# Shaping a nanobody interface against a DUF6957 protein

The target, a DUF6957 domain-containing protein from Gammaproteobacteria (possibly one domain of it): MAGTKLEKFNDFLLTEGEVIDSTCDDEAASIALAQELCPGKPYCSVRQWVLVDLDISDDKKALLKNQGLQPILLYAHSVVTDSARRFAPGDWVRSTLLVNLKSDFLFETKNSVYILLGAGSRKTAEPTVVTSIF

The starting binder, a 120-residue nanobody: QVQLQESGGGLVQPGGSLRLSCAASGSISSNNSMGWYRQTPGNQRELVATITSGGITKYADSLKGRFTISRENAENTVYLQMNSLKPEDTAIYYCKYMELTSDFDFDAYWGQGTQVTVSS

A model of the two together, with the target as the first chain:
């Protein structure tokens, strides 16, 4: 019998979020910009993405901000290209916490930049829901 | 640090079945994902199915429910049951293990691959 994590993750997937219109559909140009603005970081272009605001206390949000992090994760249902070959086309991915969102479509984390292709959405979820992806 | 051993590939007639196995050994994280991917000559490696240690699965849309992924966490082994095999399923099938490191990065480990050939 599937546990609570599977049910919570399915609920997260099915819950409608705020739609975010596409700001980028040109992968090649976006990769070039990611390499310019985030030099030295592997890039991972994705589609069907969701920005996830973590439902955590204000105290925890402040601790993250002090570390240069924002309480936002990326979930993407479809990887297009991963320069570090960690993910294959069609894989899903959950990022680590956001450092900066550059140019409205470059989701930079400490060790990677995710290129947000096409339209996506934004949702709020508890950390346990999104960490269950691993 | 992680080694993957695939098995179960081979030659099968159209409509037949195969079960692939992949055992992970070494420094295994309690929170990981494992999966199967396939590759034909001249093409990129593509997702077939993944499963997390918590049991969450994803399948490639094109497989129409013919394949089932499962895992045995105690043995860190993932399985792919492939039914109703077609010639277009002919490919090298690779196992992948992935985990999040303490440095907020992802480590992916790939197996050597096992050949599946569906031929009349």
């Amino acid at each position: 019998m599937a546990g609570t994590k599977l049910e919570k993750f399915n609920d997260f997937l099915l819950t409608e979020g705020e739609v975010i219109d596409s700001t980028c559909d040109d992968e090649a140009a976006s990769i070039a910009l990611a390499q310019e603005l985030c030099p030295g970081k592997p890039y991972c272009s994705v589609r069907q993405w969701v920005l996830v605001d973590l439902d955590i206390s204000d105290d925890k949000k402040a601790l993250l901000k002090n570390q240069g992090l924002q309480p936002i994760l990326l979930y993407a249902h479809s990887v297009v290209t991963d320069s570090a070959r960690r993910f294959a086309p069609g894989d899903w991915v959950r990022s680590t916490l956001l450092v900066n969102l550059k140019s409205d479509f470059l989701f930079e984390t400490k060790n990677s930049v995710y290129i947000l292709l096409g339209a996506g959405s934004r949702k709020t979820a508890e950390p346990t829901v999104v960490t269950s992806i691993f | 640090q992680v080694q993957l051993q695939e098995s179960g590939g081979g030659l099968v007639q159209p409509g037949g079945s195969l079960r692939l196995s992949c055992a992970a050994s070494g420094s295994i994280s309690s929170n990981n994902s494992m999966g199967w991917y396939r590759q034909t000559p001249g093409n990129q490696r593509e997702l077939v199915a993944t499963i997390t240690s918590g049991g969450i699965t994803k399948y490639a849309d094109s497989l129409k429910g013919r394949f089932t992924i499962s895992r045995e966490n105690a043995e860190n082994t993932v399985y792919l049951q492939m039914n109703s095999l077609k010639p277009e399923d002919t490919a090298i099938y690779y196992c992948k293990y992935m985990e999040l490191t303490s440095d907020f990065d992802f480590d992916a480990y790939w197996g050597q691959g096992t050949q599946v050939t569906v031929s009349s």

The site combined the target's helical L6 and F9, a loop running from R85 to T96, and the terminal I133 and F134. The binder met it with CDR2, CDR3 and framework residues. Numbering is sequential along each chain and follows no antibody scheme.

All structures and outcomes here came from computation, and no affinity was measured. Each variant was built from and compared with the reference, the best design up to that point.

## 1. S33D and D103F

The binder's S33, in CDR1, grazed the target's F134, while D103, in CDR3, grazed the target's N111. Changing both was predicted to be harmful. The variant could not be placed reliably on the target, so no new contacts explained the loss. The starting design remained the reference.

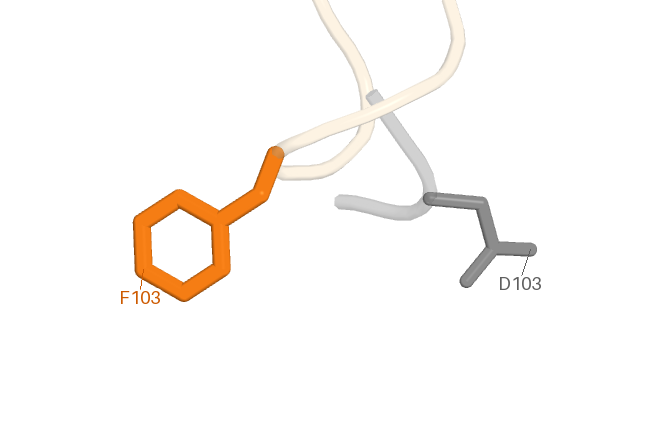
D103F overlaid on the reference pose, with no target residue near enough to draw; close-ups show old side chains in gray, new ones in orange and target residues in blue. Throughout, dashed lines are the polar contacts of just the one model drawn; the text goes by what most predictions agree on, which may be fewer bonds.

## 2. I56F

I56, in CDR2, rested against L6 and F9 on a target helix. With phenylalanine there, predicted affinity rose sharply, and this variant became the reference.

F56 kept those partners and also reached the target's W92 and I133, while the binder's T52 gained a hydrogen bond to the I133 backbone. The larger ring probably filled a hydrophobic hollow that isoleucine had only partly occupied.

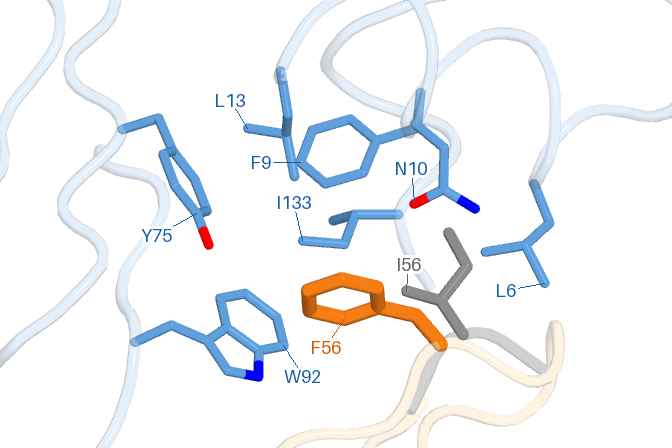
I56F among target residues L6, F9, N10, L13, Y75, W92 and I133.

## 3. T52R

T52, also in CDR2, lay against the target's W92, I133 and F134 and hydrogen-bonded to the I133 backbone. Arginine was predicted to be very harmful and was rejected. No dependable pose emerged. A long, charged side chain was probably hard to accommodate where the compact threonine had fitted among nonpolar groups.

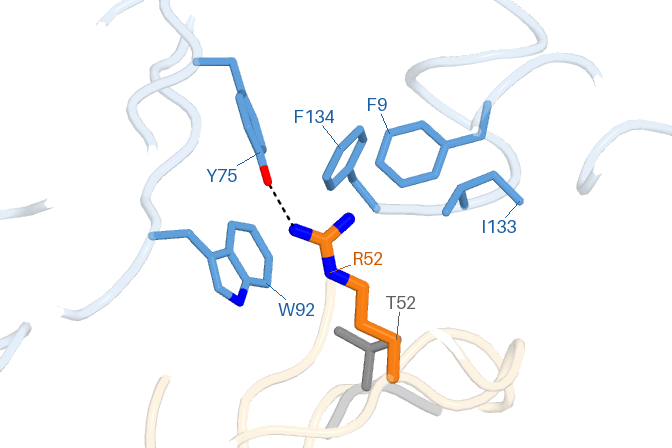
T52R with target residues F9, Y75, W92, I133 and F134.

## 4. D103R and D105A

In CDR3, D103 made a backbone hydrogen bond to the target's N111. D105 touched N111 too and formed a salt bridge with the target's R86. Predicted affinity fell steeply when both were changed, and the reference stood.

The binding mode became uncertain. Alanine could not supply the salt bridge, and arginine may have been unwelcome near a positively charged loop, but the two effects could not be separated.

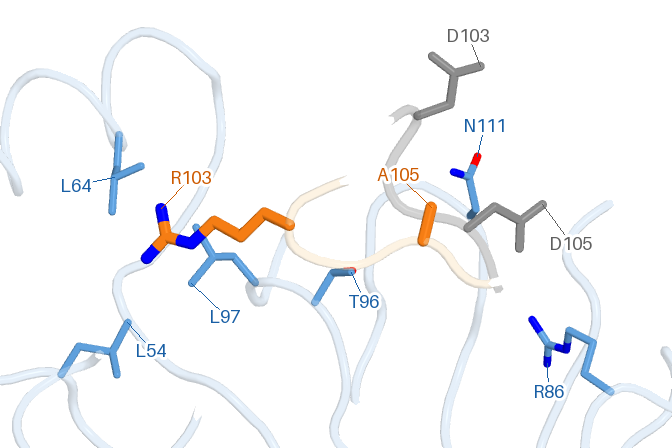
D103R and D105A overlaid on the reference pose, with target residues L54, L64, R86, T96, L97 and N111.

## 5. D103Y and D105S

The same aspartates, which linked CDR3 to the target's N111 and R86, became tyrosine and serine. This pair was predicted to be harmful and was not kept.

Y103 preserved the hydrogen bond to N111, as a backbone interaction can when its side chain changes. S105 only brushed N111 and lost the salt bridge. That loss may have outweighed new contacts from the binder's M98, L100 and F106 to the target's F134.

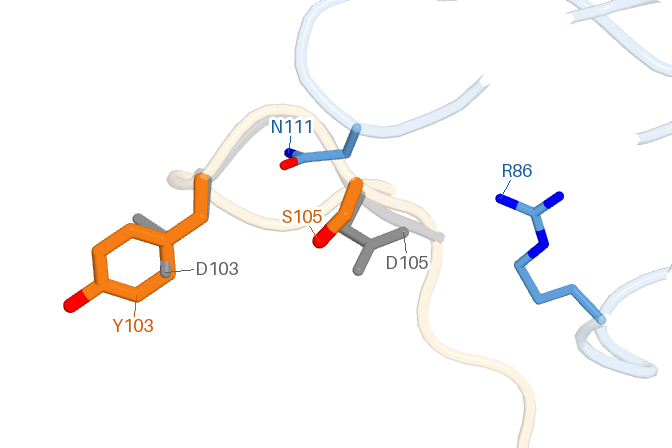
D105S and D103Y beside target residues R86 and N111.

## 6. T50Q and G54R

In CDR2, T50 made slight contact with the target's W92, and G54 with its L6 and F134. The two changes brought a large fall in predicted affinity, leaving the reference unchanged.

Q50 settled against W92, and R54 hydrogen-bonded to the backbones of the target's S132 and F134. However, R54 also sat near the target's positively charged K5. CDR3 lost its backbone bonds to N111 and the contact between A108 and the target's R86. Repulsion and a disturbed CDR3 plausibly cost more than the new contacts returned.

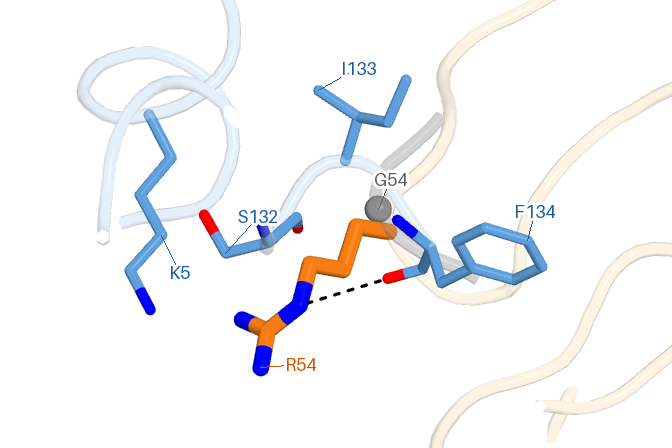
G54R with target residues K5, S132, I133 and F134.

## 7. F106L

F106, in CDR3, leaned on the target's F87. Leucine alone was predicted to be strongly harmful and was discarded. The model no longer settled on a pose. Since leucine is also hydrophobic, this position probably needed the size or flat face of an aromatic ring.

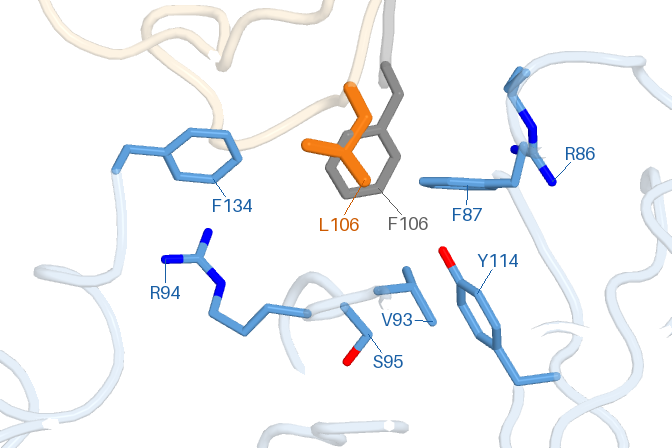
F106L overlaid on the reference pose, with target residues R86, F87, V93, R94, S95, Y114 and F134.

## 8. K58N

The binder's K58, in CDR2, hydrogen-bonded to the backbones of the target's H77 and G90 and lay along H77 and W92. With asparagine, predicted affinity fell markedly, so lysine stayed.

The binder adopted a different pose, in which N58 merely skimmed the target's D58 and D59. Asparagine was probably too short to reach the backbone carbonyls that lysine had engaged.

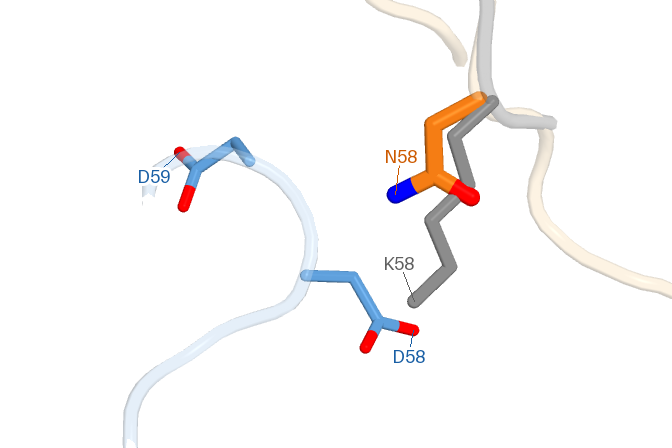
K58N near target residues D58 and D59, with the old binder overlaid on the new pose.

## 9. K58E

The same lysine, bridging the target's H77 and G90, was changed to glutamate. This was predicted to be very harmful and was not carried forward.

Again the binder took another pose, with E58 near the like charge of the target's D58. A charged carboxylate cannot donate hydrogen bonds to carbonyls. Both replacements suggested that the original pose relied on a long, positively charged donor here.

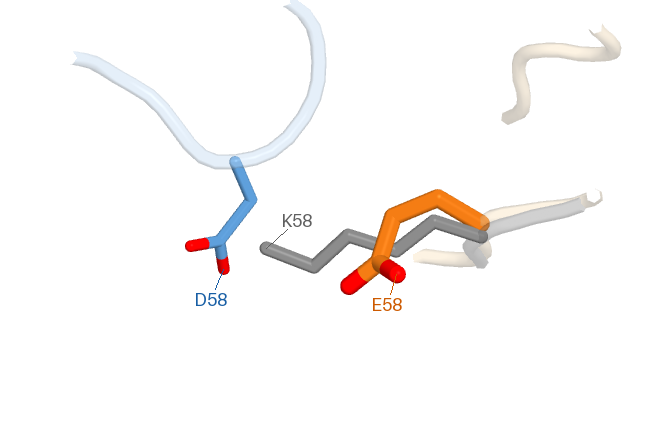
K58E near target residue D58, with the old binder overlaid on the new pose.

## 10. F56I and A108P

F56 contacted the target's L6, F9, W92 and I133, while A108, in CDR3, touched its R86. A large fall in predicted affinity followed these changes, and neither was kept.

No trustworthy pose was found. Restoring isoleucine undid the gain of variant 2 and probably contributed. Proline may also have strained CDR3, though it was not tested alone.

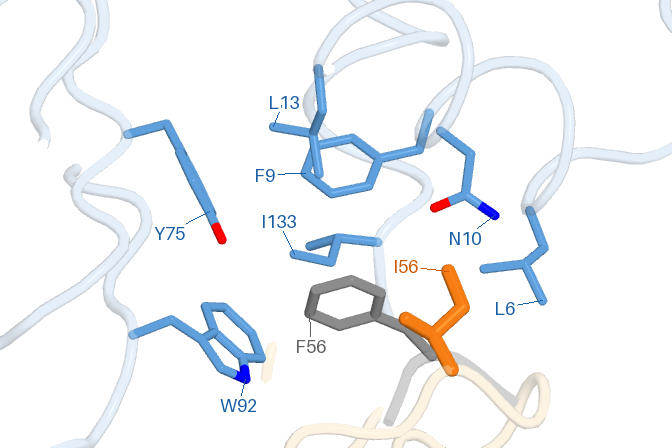
F56I overlaid on the reference pose, with target residues L6, F9, N10, L13, Y75, W92 and I133.

## 11. G55A and D105S

G55, in CDR2, just reached the target's L6, and D105 paired with its R86 and touched N111. Together the changes were predicted to be severely harmful, and the reference held.

The pose shifted, and neither new residue kept a stable contact. The binder's L47 lost its hold on the target's P89 and G90, and T52 lost its hydrogen bond. Beyond the missing salt bridge, alanine may have hindered a turn that needed glycine's flexibility.

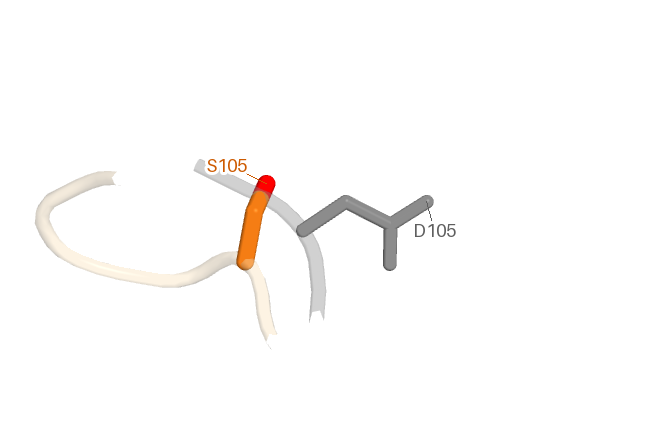
D105S with the old binder overlaid on the new pose and no target residue near enough to draw.

## 12. N31Y and F106L

N31, in CDR1, lay against the target's F134, and F106 against its F87. Predicted affinity fell substantially, and the variant was set aside. Its placement was unreliable. F106L had done comparable damage alone, so little could be learned about tyrosine at 31, except that it offered no rescue.

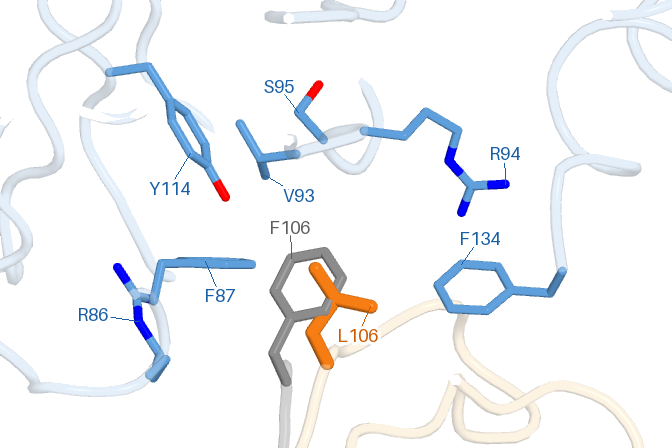
F106L overlaid on the reference pose, with target residues R86, F87, V93, R94, S95, Y114 and F134.

## 13. M98I and F106Y

M98 and F106, both in CDR3, shared the target's F87 as a partner. Changing them was predicted to be helpful, and both changes entered the reference.

I98 and Y106 each contacted R86 as well as F87, and Y106 hydrogen-bonded to the backbone of the target's R94. Unlike leucine, tyrosine retained the ring, consistent with a need for an aromatic residue. The gain could not be assigned to either change alone.

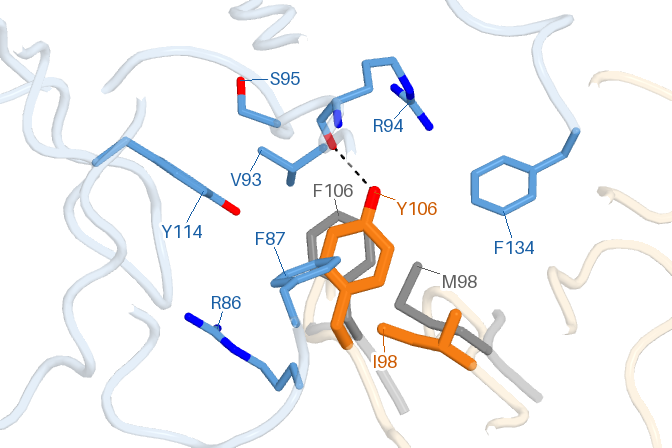
F106Y and M98I with target residues R86, F87, V93, R94, S95, Y114 and F134.

## 14. N31S and F56L

N31 touched the target's F134, while F56 now rested on its F9, W92 and I133. These changes lowered predicted affinity greatly and were dropped.

S31 made only marginal contact with F134, but L56 kept the ring's partners and added L6. The contacts therefore did not readily explain so large a loss. Leucine may have filled the hollow less well, as isoleucine apparently had.

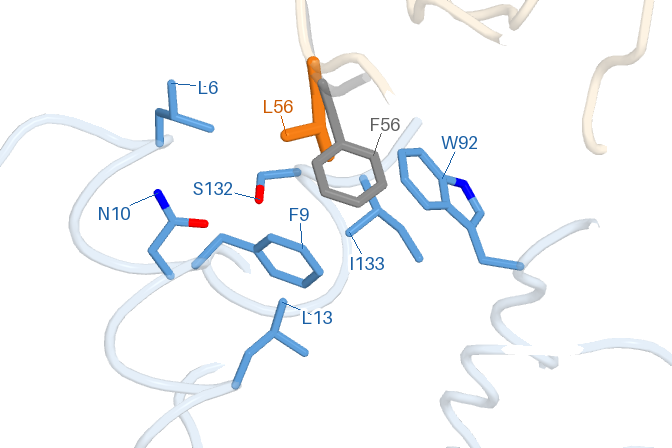
F56L among target residues L6, F9, N10, L13, W92, S132 and I133.

## 15. G54I and A108I

The binder's G54 lay at the fringe of the target's L6 and F134, and A108 touched its R86. With isoleucine at both positions, predicted affinity rose, and this variant became the reference.

I54 nestled against the target's K5, L6, F9 and S132, and I108 reached F87 as well as R86. The binder's N31 gained a hydrogen bond to the target's T131 backbone, although L47 and T52 lost theirs to P89 and I133. Added nonpolar contact probably outweighed these losses. Unlike arginine at 54, isoleucine brought bulk without placing a like charge beside K5.

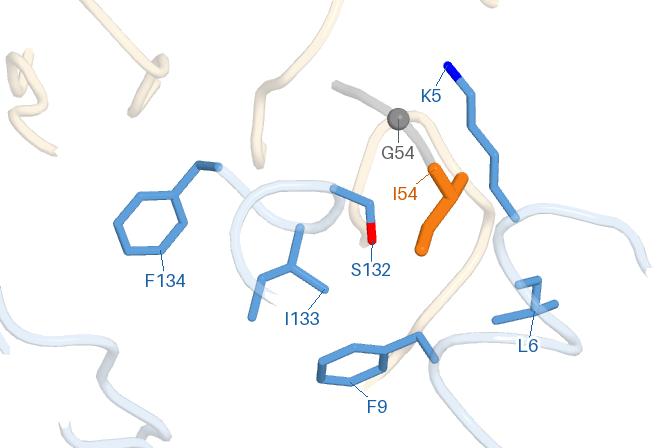
G54I with target residues K5, L6, F9, S132, I133 and F134.

## The final design

The best design overall was variant 15: QVQLQESGGGLVQPGGSLRLSCAASGSISSNNSMGWYRQTPGNQRELVATITSIGFTKYADSLKGRFTISRENAENTVYLQMNSLKPEDTAIYYCKYIELTSDFDYDIYWGQGTQVTVSS

It carried G54I, I56F, M98I, F106Y and A108I. Its interface was modelled with confidence, and its predicted affinity was far above that of the start.

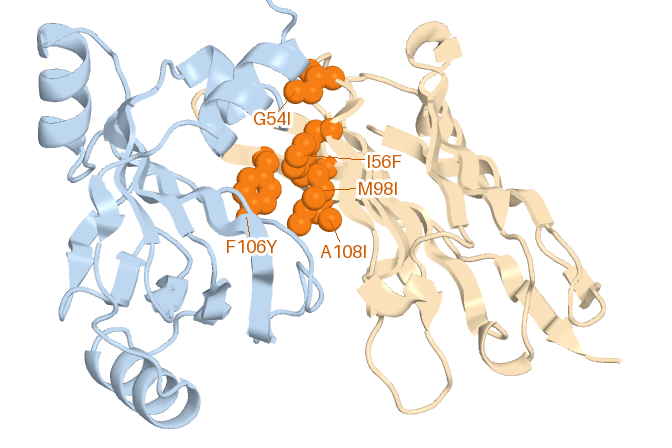
The final complex, with the target in pale blue, the binder in pale orange and side chains differing from the start as orange spheres.

## What this target wants

The predictions favored hydrophobic coverage of two patches. On the target's L6, F9, W92 and I133, they preferred phenylalanine at binder position 56, flanked by compact T52 and nonpolar I54. Around the target's R86, F87 and F134, they preferred an aromatic residue at 106, supported by isoleucines at 98 and 108. The evidence was most direct for 52, 56 and 106, since the isoleucines arrived only in paired changes.

Among polar contacts, the predictions favored lysine at 58, reaching the target's H77 and G90 backbones. The binder's Y37 and K96 also kept their hydrogen bonds to D91 and R86 in the final design, although neither was varied.

The predictions disfavored arginine at 52, asparagine or glutamate at 58, and aliphatic replacements for the rings at 56 and 106. Less directly, they argued against positive charge beside the target's K5 and against replacing the binder's D103 and D105, although the D105 salt bridge was not among the final contacts.